Mutating an antibody against a Nitratifractor YlxR domain protein

The target is the YlxR domain-containing protein from Nitratifractor: MPVKKYPIRMCIACRNREPQHTLIRIQFESGQVMPYRGFGRSSYICRSCSQDSKRIKQLSKRFRIQEDVLVKLLKECTTDG

The starting antibody Fv, numbered sequentially along each chain, is: VH: DVQLKQSGPGLVQPSQSLSITCTVSGFSLTDSSVHWVRQSPGKGLEWLGVIFSTGLKWYNAAFISRLTISKDNSKSQVFFKMNSLQANDTGIYYCGRVDLEVKRSYWGQGTSVTVSS VL: DIQMTQTTSSLSASLGDRVTISCRASQDIDGYLNWYQQKPDGTVKLLIYYHSELASGVPSRFSGSGSGTDYSLTISNLEQEDIATYFCQQTDGYPRTFGGGTKLEIK

The predicted pose of the binder on its target:
């Protein structure tokens, strides 16, 4: 079986690099964090950071969004069809 | 078990409104999005819109003037309303979601809609 | 909007065959492409996500490949249960868009 190659992206929280499909894709529009819409700059958060309470606290301050709202947003980005 | 069950009328007169309720179980609308898709002979599969956990909604631009998606989290219900139906709106309308943690898609059973004269 | 094209609308093959279904996007979609199977009874199942990742419970005879604008689904060792219509869908942006579908029949 040939080895699959995927683009590598960096998590903006921990700066670790992972295959793109393992990362949560988001964007900022008018200062608000939201799911990626399909144009403009995207940012990536790894699933580990999305489940780490310390990282969530840091990200919530950085994004100016409540922790519980951020956790829900990141979870739904993994269930977005 | 995740389920999406759809209800609503199947026969609609021209210029009337279509209302479909998608009742979900096995997951929470407070941390999941629900998408709407239709399938028609003339246009195949078309994505119509999405409602996110936060209540944010994105619509296909072709439908935005006549489509409203809303929800009631406590009742686990998502509401689809489309106005001014015409014959080319005939098709099967689905609510659905993809869960990439479980690596599965979940679709409602579909609501067959016929727009007759 | 990102246009998705499946140029083959139907295809007929024999049991045991290898078939390949193509899907092209109007712009680079960065691998964000799903494949769905719709059985004759209308039920829809995710087969492949992110162009090549196998969904849960999907037999390994299904595989996906591609990059940029060009993607394909391959079914090896075709079985009777594979009679279905296959759709690609881009998930790179909104609105989500689907290919026109490829109906697979077994002769």
């Amino acid at each position: 079986m040939p080895v699959k190659k995927y683009p590598i992206r960096m998590c903006i929280a921990c700066r670790n690099r992972e295959p793109q499909h393992t990362l949560i894709r988001i964007q900022f529009e008018s200062g608000q964090v939201m799911p990626y819409r399909g144009f403009g700059r995207s940012s990536y958060i790894c699933r580990s950071c999305s489940q780490d309470s310390k990282r969530i606290k840091q990200l919530s301050k950085r994004f100016r969004i409540q922790e519980d709202v951020l956790v829900k947003l990141l979870k739904e980005c993994t269930t977005d069809g | 078990d995740v389920q999406l069950k759809q209800s609503g009328p199947g026969l609609v007169q021209p210029s009337q409104s279509l209302s479909i309720t998608c009742t979900v179980s096995g997951f929470s609308l407070t941390d999941s999005s629900v998408h709407w898709v239709r399938q028609s002979p003339g246009k195949g599969l078309e994505w119509l819109g999405v409602i996110f956990s936060t209540g944010l909604k994105w619509y296909n631009a072709a439908f935005i003037s006549r489509l409203t998606i809303s929800k009631d989290n406590s009742k686990s219900q998502v509401f689809f309303k489309m106005n001014s139906l015409q014959a080319n709106d005939t098709g099967i309308y689905y609510c659905g979601r993809v869960d990439l943690e479980v690596k599965r898609s979940y679709w409602g059973q579909g609501t067959s809609v016929t727009v007759s004269s | 909007d990102i246009q998705m094209t499946q140029t083959t609308s139907s295809l007929s093959a024999s049991l045991g065959d290898r078939v390949t279904i193509s899907c092209r996007a109007s712009q680079d979609i960065d691998g964000y492409l799903n494949w769905y199977q719709q059985k004759p009874d209308g039920t829809v199942k995710l087969l492949i996500y992110y162009h090549s990742e196998l969904a849960s419970g999907v037999p390994s005879r299904f595989s996906g490949s591609g990059s940029g604008t060009d993607y394909s689904l391959t079914i090896s060792n075709l079985e009777q249960e594979d009679i279905a219509t296959y759709f690609c869908q881009q998930t790179d942006g909104y609105p989500r868009t689907f290919g026109g579908g490829t109906k697979l029949e077994i002769k």

Every structure and every change in binding here comes from computation, and none has been measured.

1. What happens to affinity for the target when heavy Asp99 is mutated to Gly? Predicted affinity falls. In the baseline, the best design so far, this CDR-H3 aspartate rests against target Thr79. The mutant cannot be placed reliably on the target, so its contacts are unknown. Glycine removes the side chain and frees the backbone, which may unsettle the loop.

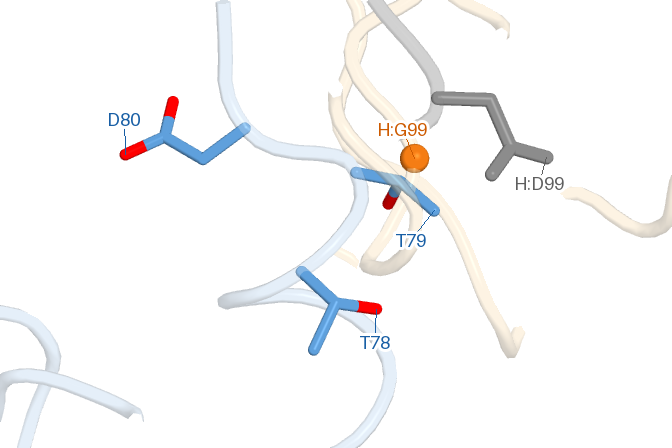
Heavy Asp99 to Gly, laid onto the baseline's pose, with the old side chain gray, the new residue orange and target Thr78, Thr79 and Asp80 blue. Throughout, dashed lines are the polar contacts of just the one model drawn; a bond that most other predictions lack is treated as absent in the text.

2. Does light Tyr32 to Gln favour binding or disfavour it? The prediction disfavours it. The CDR-L1 tyrosine lies against target Gln20 and Arg25, whereas glutamine makes no lasting contact. Light Asp30 also loses its backbone hydrogen bond to target Gln20, and heavy Asp31 its salt bridge to target Lys75. A flexible amide seems a poor substitute for a broad ring.

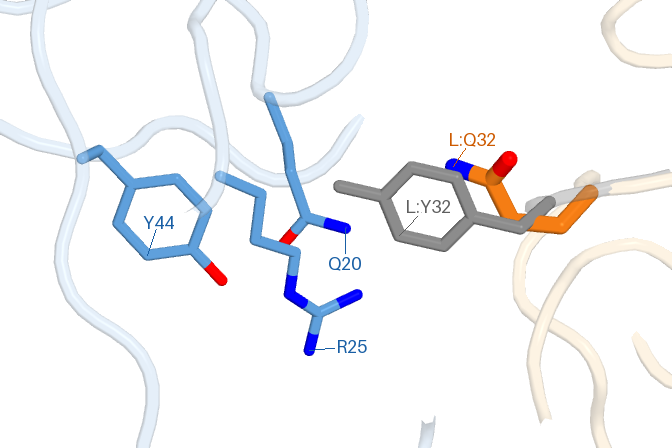
Light Tyr32 to Gln, with target Gln20, Arg25 and Tyr44.

3. Would you expect a mutant with heavy Ser33 to Val, heavy Thr54 to Ile and light Arg96 to His to bind less or more avidly than the baseline? Far less avidly, by prediction. Heavy Ser33 grazes target Glu76, Thr79 and Asp80, and heavy Thr54 has no regular partner. Light Arg96 forms a salt bridge with target Asp80 and touches target Gly81. Shorter, mostly neutral histidine is a suspect, but the mutations come together and leave no dependable pose to inspect.

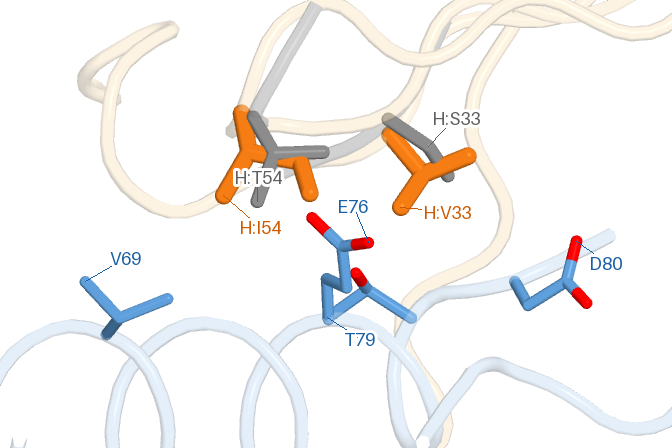
Heavy Ser33 to Val and Thr54 to Ile, laid onto the baseline's pose, with target Val69, Glu76, Thr79 and Asp80.

4. What becomes of affinity with heavy Thr30 to Ile, heavy Arg97 to Asp and light Tyr32 to Phe? Computed affinity falls sharply. Heavy Thr30 only brushes target Lys72, heavy Arg97 leans on target Thr79, and light Tyr32 covers target Gln20 and Arg25. The mutant's placement is uncertain. Reversing a charge near the target's acidic tail could be costly, though we cannot separate that from the other changes.

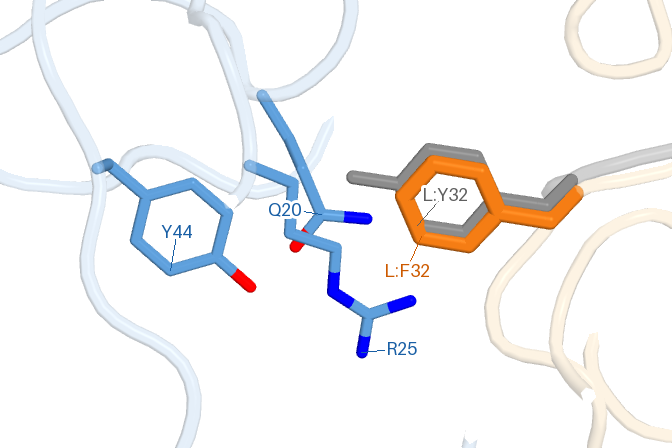
Light Tyr32 to Phe, laid onto the baseline's pose, with target Gln20, Arg25 and Tyr44.

5. Is binding favoured or disfavoured by light Arg96 to Ser? Strongly disfavoured, the model predicts. Serine has neither the charge to pair with target Asp80 nor arginine's reach toward target Gly81, and no trustworthy complex emerges. This lone mutation, consistent with the histidine mutant, suggests that CDR-L3 needs a long, positive side chain here.

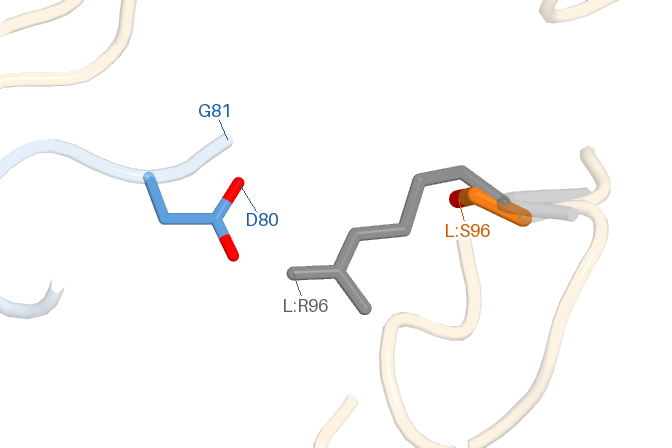
Light Arg96 to Ser, laid onto the baseline's pose, with target Asp80 and Gly81.

6. Can you tell me whether light Ser52 to Pro binds less or more avidly than the baseline? Less avidly, in the model. The serine's backbone hydrogen-bonds to target Lys4, while proline merely skims target Tyr6, and neighbouring light His51 loses its hold on that tyrosine. Proline lacks a backbone NH and restricts the chain, either of which might disturb CDR-L2.

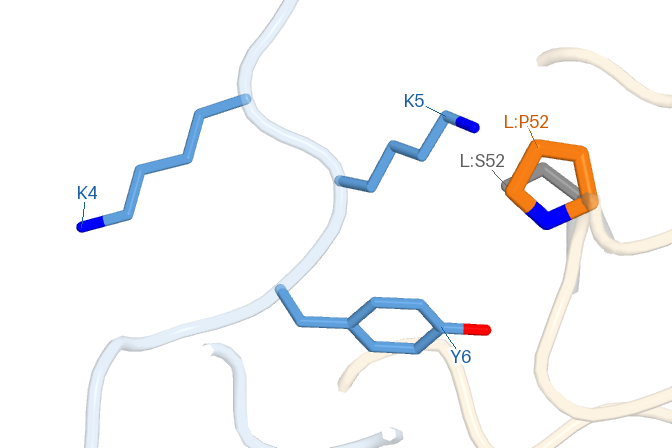
Light Ser52 to Pro, with target Lys4, Lys5 and Tyr6.

7. How does affinity respond to heavy Phe52 to Gly, light Tyr32 to Phe and light Glu53 to Gly? It is predicted to drop steeply. Heavy Phe52 sits against target Pro35 and Glu76, and light Glu53 hydrogen-bonds to target Tyr6 and touches target His21. The glycines strip away both side chains, and the new binding arrangement is unclear. Light Phe32 keeps the ring that faces target Gln20 and Arg25, but again its own effect is hidden.

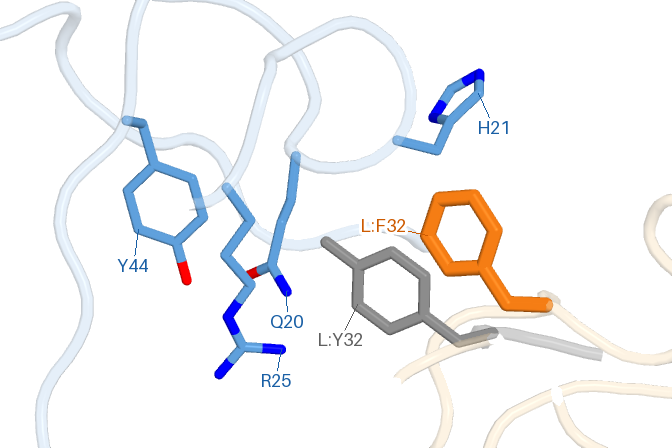
Light Tyr32 to Phe, with target Gln20, His21, Arg25 and Tyr44.

8. Do heavy His35 to Tyr and heavy Leu100 to Trp favour binding or disfavour it? They disfavour modelled binding. The histidine hydrogen-bonds to target Asp80, and the leucine's backbone bonds to that of target Thr78. Both replacements are bulkier and may crowd the target's tail, although the mutant's position is too doubtful to show this.

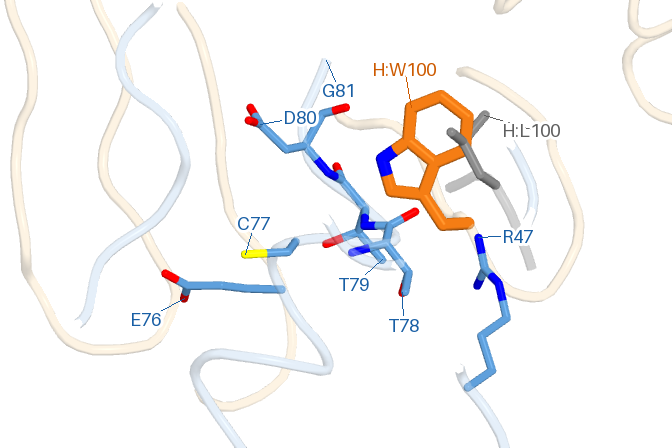
Heavy Leu100 to Trp, laid onto the baseline's pose, with target Arg47 and the stretch from Glu76 to Gly81.

9. Will heavy Ser32 to Ala, Phe52 to Tyr and Glu101 to Pro together bind less or more avidly than the baseline? Much less avidly, according to the prediction. Ser32 and Glu101 make only glancing contact, while Phe52 meets target Pro35 and Glu76. Proline might distort CDR-H3, or tyrosine's hydroxyl might fit badly. Without a credible pose, the cause stays open.

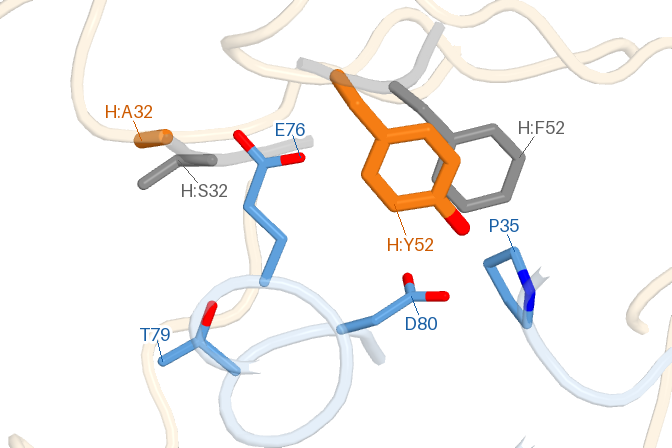
Heavy Phe52 to Tyr and Ser32 to Ala, with target Pro35, Glu76, Thr79 and Asp80.

10. What happens to affinity when light Asp92 is mutated to Asn? Predicted affinity rises, and this mutant becomes the baseline. A salt bridge to target Arg25 gives way to a hydrogen bond with the same residue. That swap does not itself explain the gain. Perhaps a neutral amide costs less to remove from water while still giving the arginine a partner.

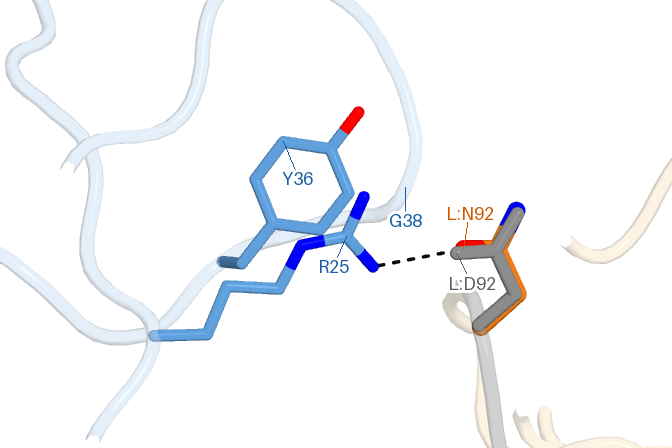
Light Asp92 to Asn, with target Arg25, Tyr36 and Gly38.

11. Do heavy Ser32 to Leu and heavy Ser53 to Arg help binding or hinder it? They hinder it in the model, so the baseline stays. Ser53 hydrogen-bonds to target Glu76 through side chain and backbone. Arginine keeps the backbone bond, forms a salt bridge there and reaches target Lys72, Lys75 and Thr79. However, heavy Leu32 loses serine's faint contacts, and heavy Asp31 parts from target Lys75. New contacts need not repay what they displace.

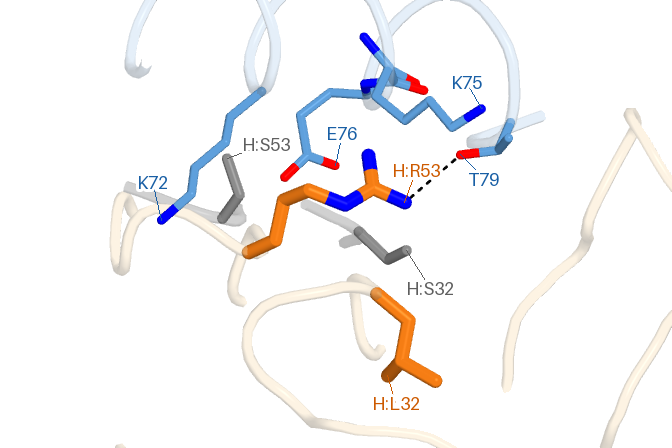
Heavy Ser53 to Arg and Ser32 to Leu, with target Lys72, Lys75, Glu76 and Thr79.

12. Which would you expect to bind more avidly, the baseline or heavy Trp58 to Val? The baseline, by prediction. The CDR-H2 tryptophan lies against target Arg37, which valine scarcely reaches, and heavy Phe52 slips off target Pro35. An aromatic face suits arginine's flat, charged end and may also brace the neighbouring ring.

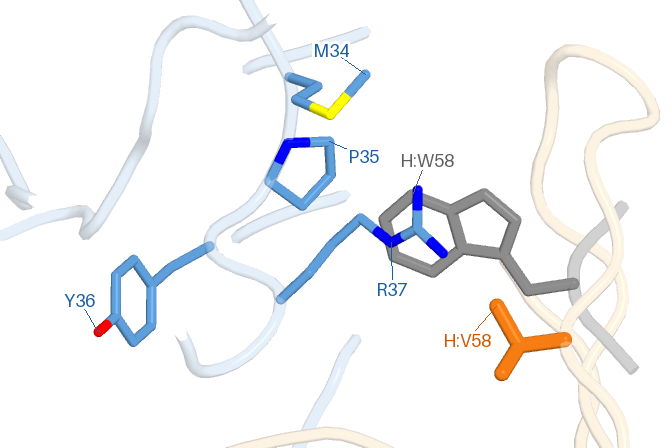
Heavy Trp58 to Val, with target Met34, Pro35, Tyr36 and Arg37.

13. Where does affinity go with heavy Ser32 to His, Phe52 to Trp and Trp58 to Phe? Computed affinity rises, and all three mutations enter the baseline. Trp52 keeps target Pro35 and Glu76 and extends to Leu73, Cys77 and Asp80. Phe58 still covers target Arg37, while His32 stays peripheral. Heavy Asp31 trades target Lys75 for Lys72, heavy Thr30 and Ser33 gain backbone hydrogen bonds to target Lys72 and Glu76 respectively, and light Asp30 loses a salt bridge to target Arg25. The larger ring at 52 is a plausible contributor, but it is not tested alone.

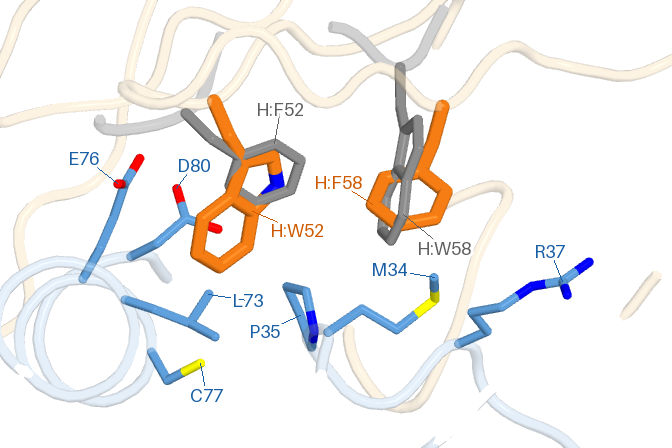
Heavy Phe52 to Trp and Trp58 to Phe, with target residues including Pro35, Arg37, Leu73, Glu76, Cys77 and Asp80.

14. Do heavy Ser53 to Asn, heavy Leu100 to Phe and light Tyr94 to Ile favour binding or disfavour it? They heavily disfavour predicted binding. Heavy Ser53 bonds to target Glu76, heavy Leu100 now nestles against target Thr79, Asp80 and Gly81, and light Tyr94 pairs backbones with target Arg37. The mutant finds no convincing orientation. An aromatic at heavy 100 again accompanies a loss, though never on its own.

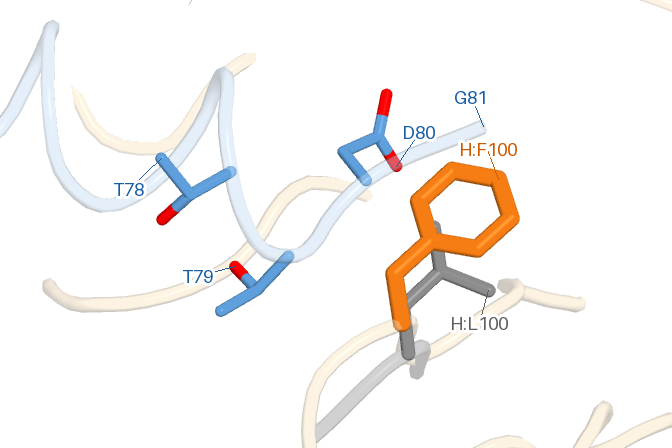
Heavy Leu100 to Phe, with target Thr78, Thr79, Asp80 and Gly81.

15. Can you say whether heavy Trp52 to Phe, heavy Glu101 to Leu and light Asp30 to Ser make the antibody bind less or more avidly? Less avidly, the model says. Phenylalanine keeps target Pro35 and Glu76 but gives up Leu73, Cys77 and Asp80. Leucine still touches target Thr79 but cannot keep glutamate's salt bridge to target Lys75. Light position 30 is marginal before and after. Elsewhere, light Arg96 exchanges its salt bridge to target Asp80 for a hydrogen bond to the backbone of Gly81. Any of these losses could matter.

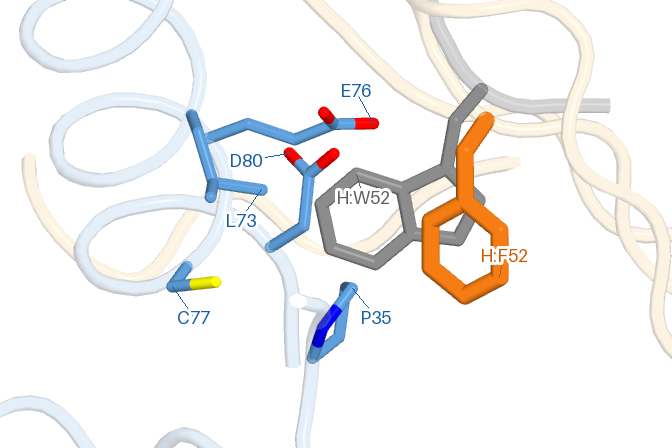
Heavy Trp52 to Phe, with target Pro35, Leu73, Glu76, Cys77 and Asp80.

16. What happens to affinity with light Ser52 to Asp and light Glu53 to Phe? Modelled affinity rises, and both are carried forward. Neither old residue holds the target steadily in the baseline. Now Asp52 hydrogen-bonds to target Tyr6, and Phe53 settles against target Tyr6 and His21. Light Asp30 regains target Gln20 and Arg25, and light Tyr32 regains Gln20, although heavy Trp52 leaves target Leu73 and light Asn92 loses a backbone bond to target Arg25. A polar group beside a ring seems well matched to this aromatic patch, with credit going to the pair.

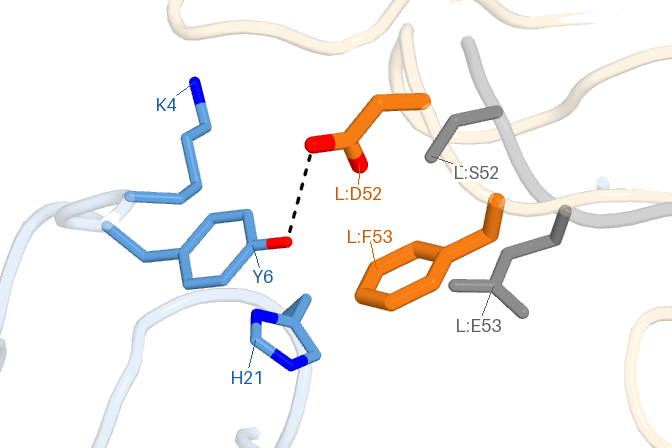
Light Ser52 to Asp and Glu53 to Phe, with target Lys4, Tyr6 and His21.

17. Does heavy Ser33 to Asp favour binding or disfavour it? The prediction strongly disfavours it. Serine hydrogen-bonds to target Asp80 and, through its backbone, to target Glu76. Aspartate puts a negative charge close to both acids, and heavy Trp52, Leu56 and Leu100 lose contact with target Asp80, Pro35 and Thr79 respectively. Repulsion probably loosens the whole patch.

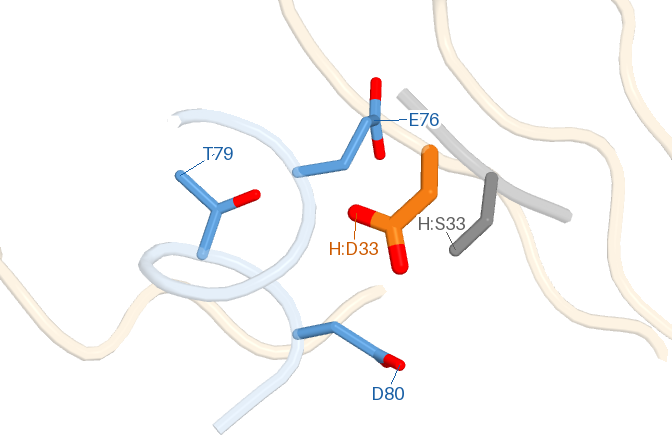
Heavy Ser33 to Asp, with target Glu76, Thr79 and Asp80.

18. Would you expect light Asp30 to Pro, Phe53 to Trp and Tyr94 to Leu to bind less or more avidly than the baseline? Far less avidly, as computed. Proline forfeits salt bridges to target Arg9 and Arg25 and a backbone bond to Gln20. Tryptophan fails to hold target Tyr6 and His21. Leucine keeps the backbone bond to target Arg37 but not the ring's packing. Heavy Trp52 also loses target Cys77 and Asp80, so the damage is widespread and hard to apportion.

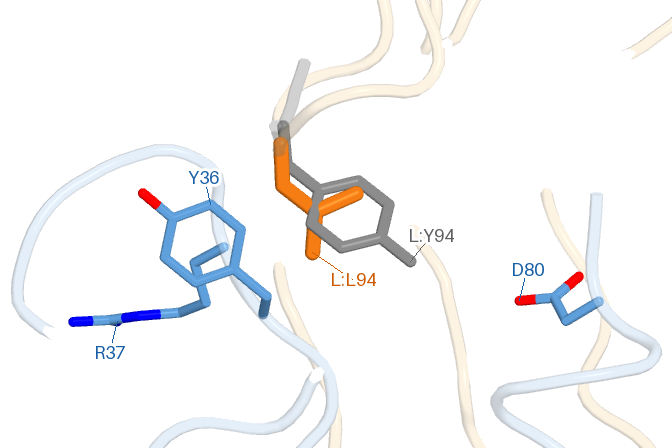
Light Tyr94 to Leu, with target Tyr36, Arg37 and Asp80.

The best design is mutant 16, predicted to bind far better than the start, with a confidently modelled interface. It carries heavy His32, Trp52 and Phe58, and light Asp52, Phe53 and Asn92.

Its sequence is: VH: DVQLKQSGPGLVQPSQSLSITCTVSGFSLTDHSVHWVRQSPGKGLEWLGVIWSTGLKFYNAAFISRLTISKDNSKSQVFFKMNSLQANDTGIYYCGRVDLEVKRSYWGQGTSVTVSS VL: DIQMTQTTSSLSASLGDRVTISCRASQDIDGYLNWYQQKPDGTVKLLIYYHDFLASGVPSRFSGSGSGTDYSLTISNLEQEDIATYFCQQTNGYPRTFGGGTKLEIK

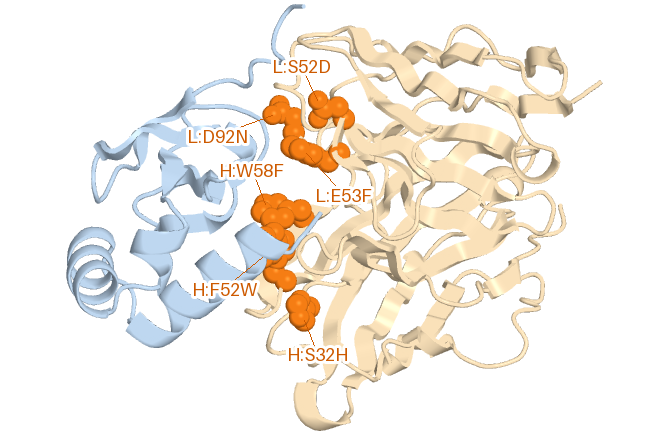
The final complex, with the target pale blue, the antibody pale orange and the side chains that differ from the start as orange spheres.

What, then, does this target want? Around its acidic stretch from Glu76 to Gly81, the predictions favour a positive arginine at light 96, small hydrogen-bonding serines at heavy 33 and 53, histidine at heavy 35 and leucine at heavy 100. They favour aromatic rings at heavy 52 for target Pro35 and Glu76, at heavy 58 and light 94 for target Arg37, and at light 32 for target Gln20 and Arg25. Target Tyr6 and His21 suit light Tyr50 and Phe53, with Asp52 alongside. Target Arg9 and Arg25 pair with an acid at light 30, while light 92 does better as a neutral amide.

The predictions argue most clearly against an acid at heavy 33 and against losing light Arg96. They also discourage giving up the rings at light 32 and heavy 58, glycine at heavy 99 and proline at light 52. Extra bulk at heavy 35, heavy 100 or light 53 is suspect too, though that evidence comes only from combined mutations.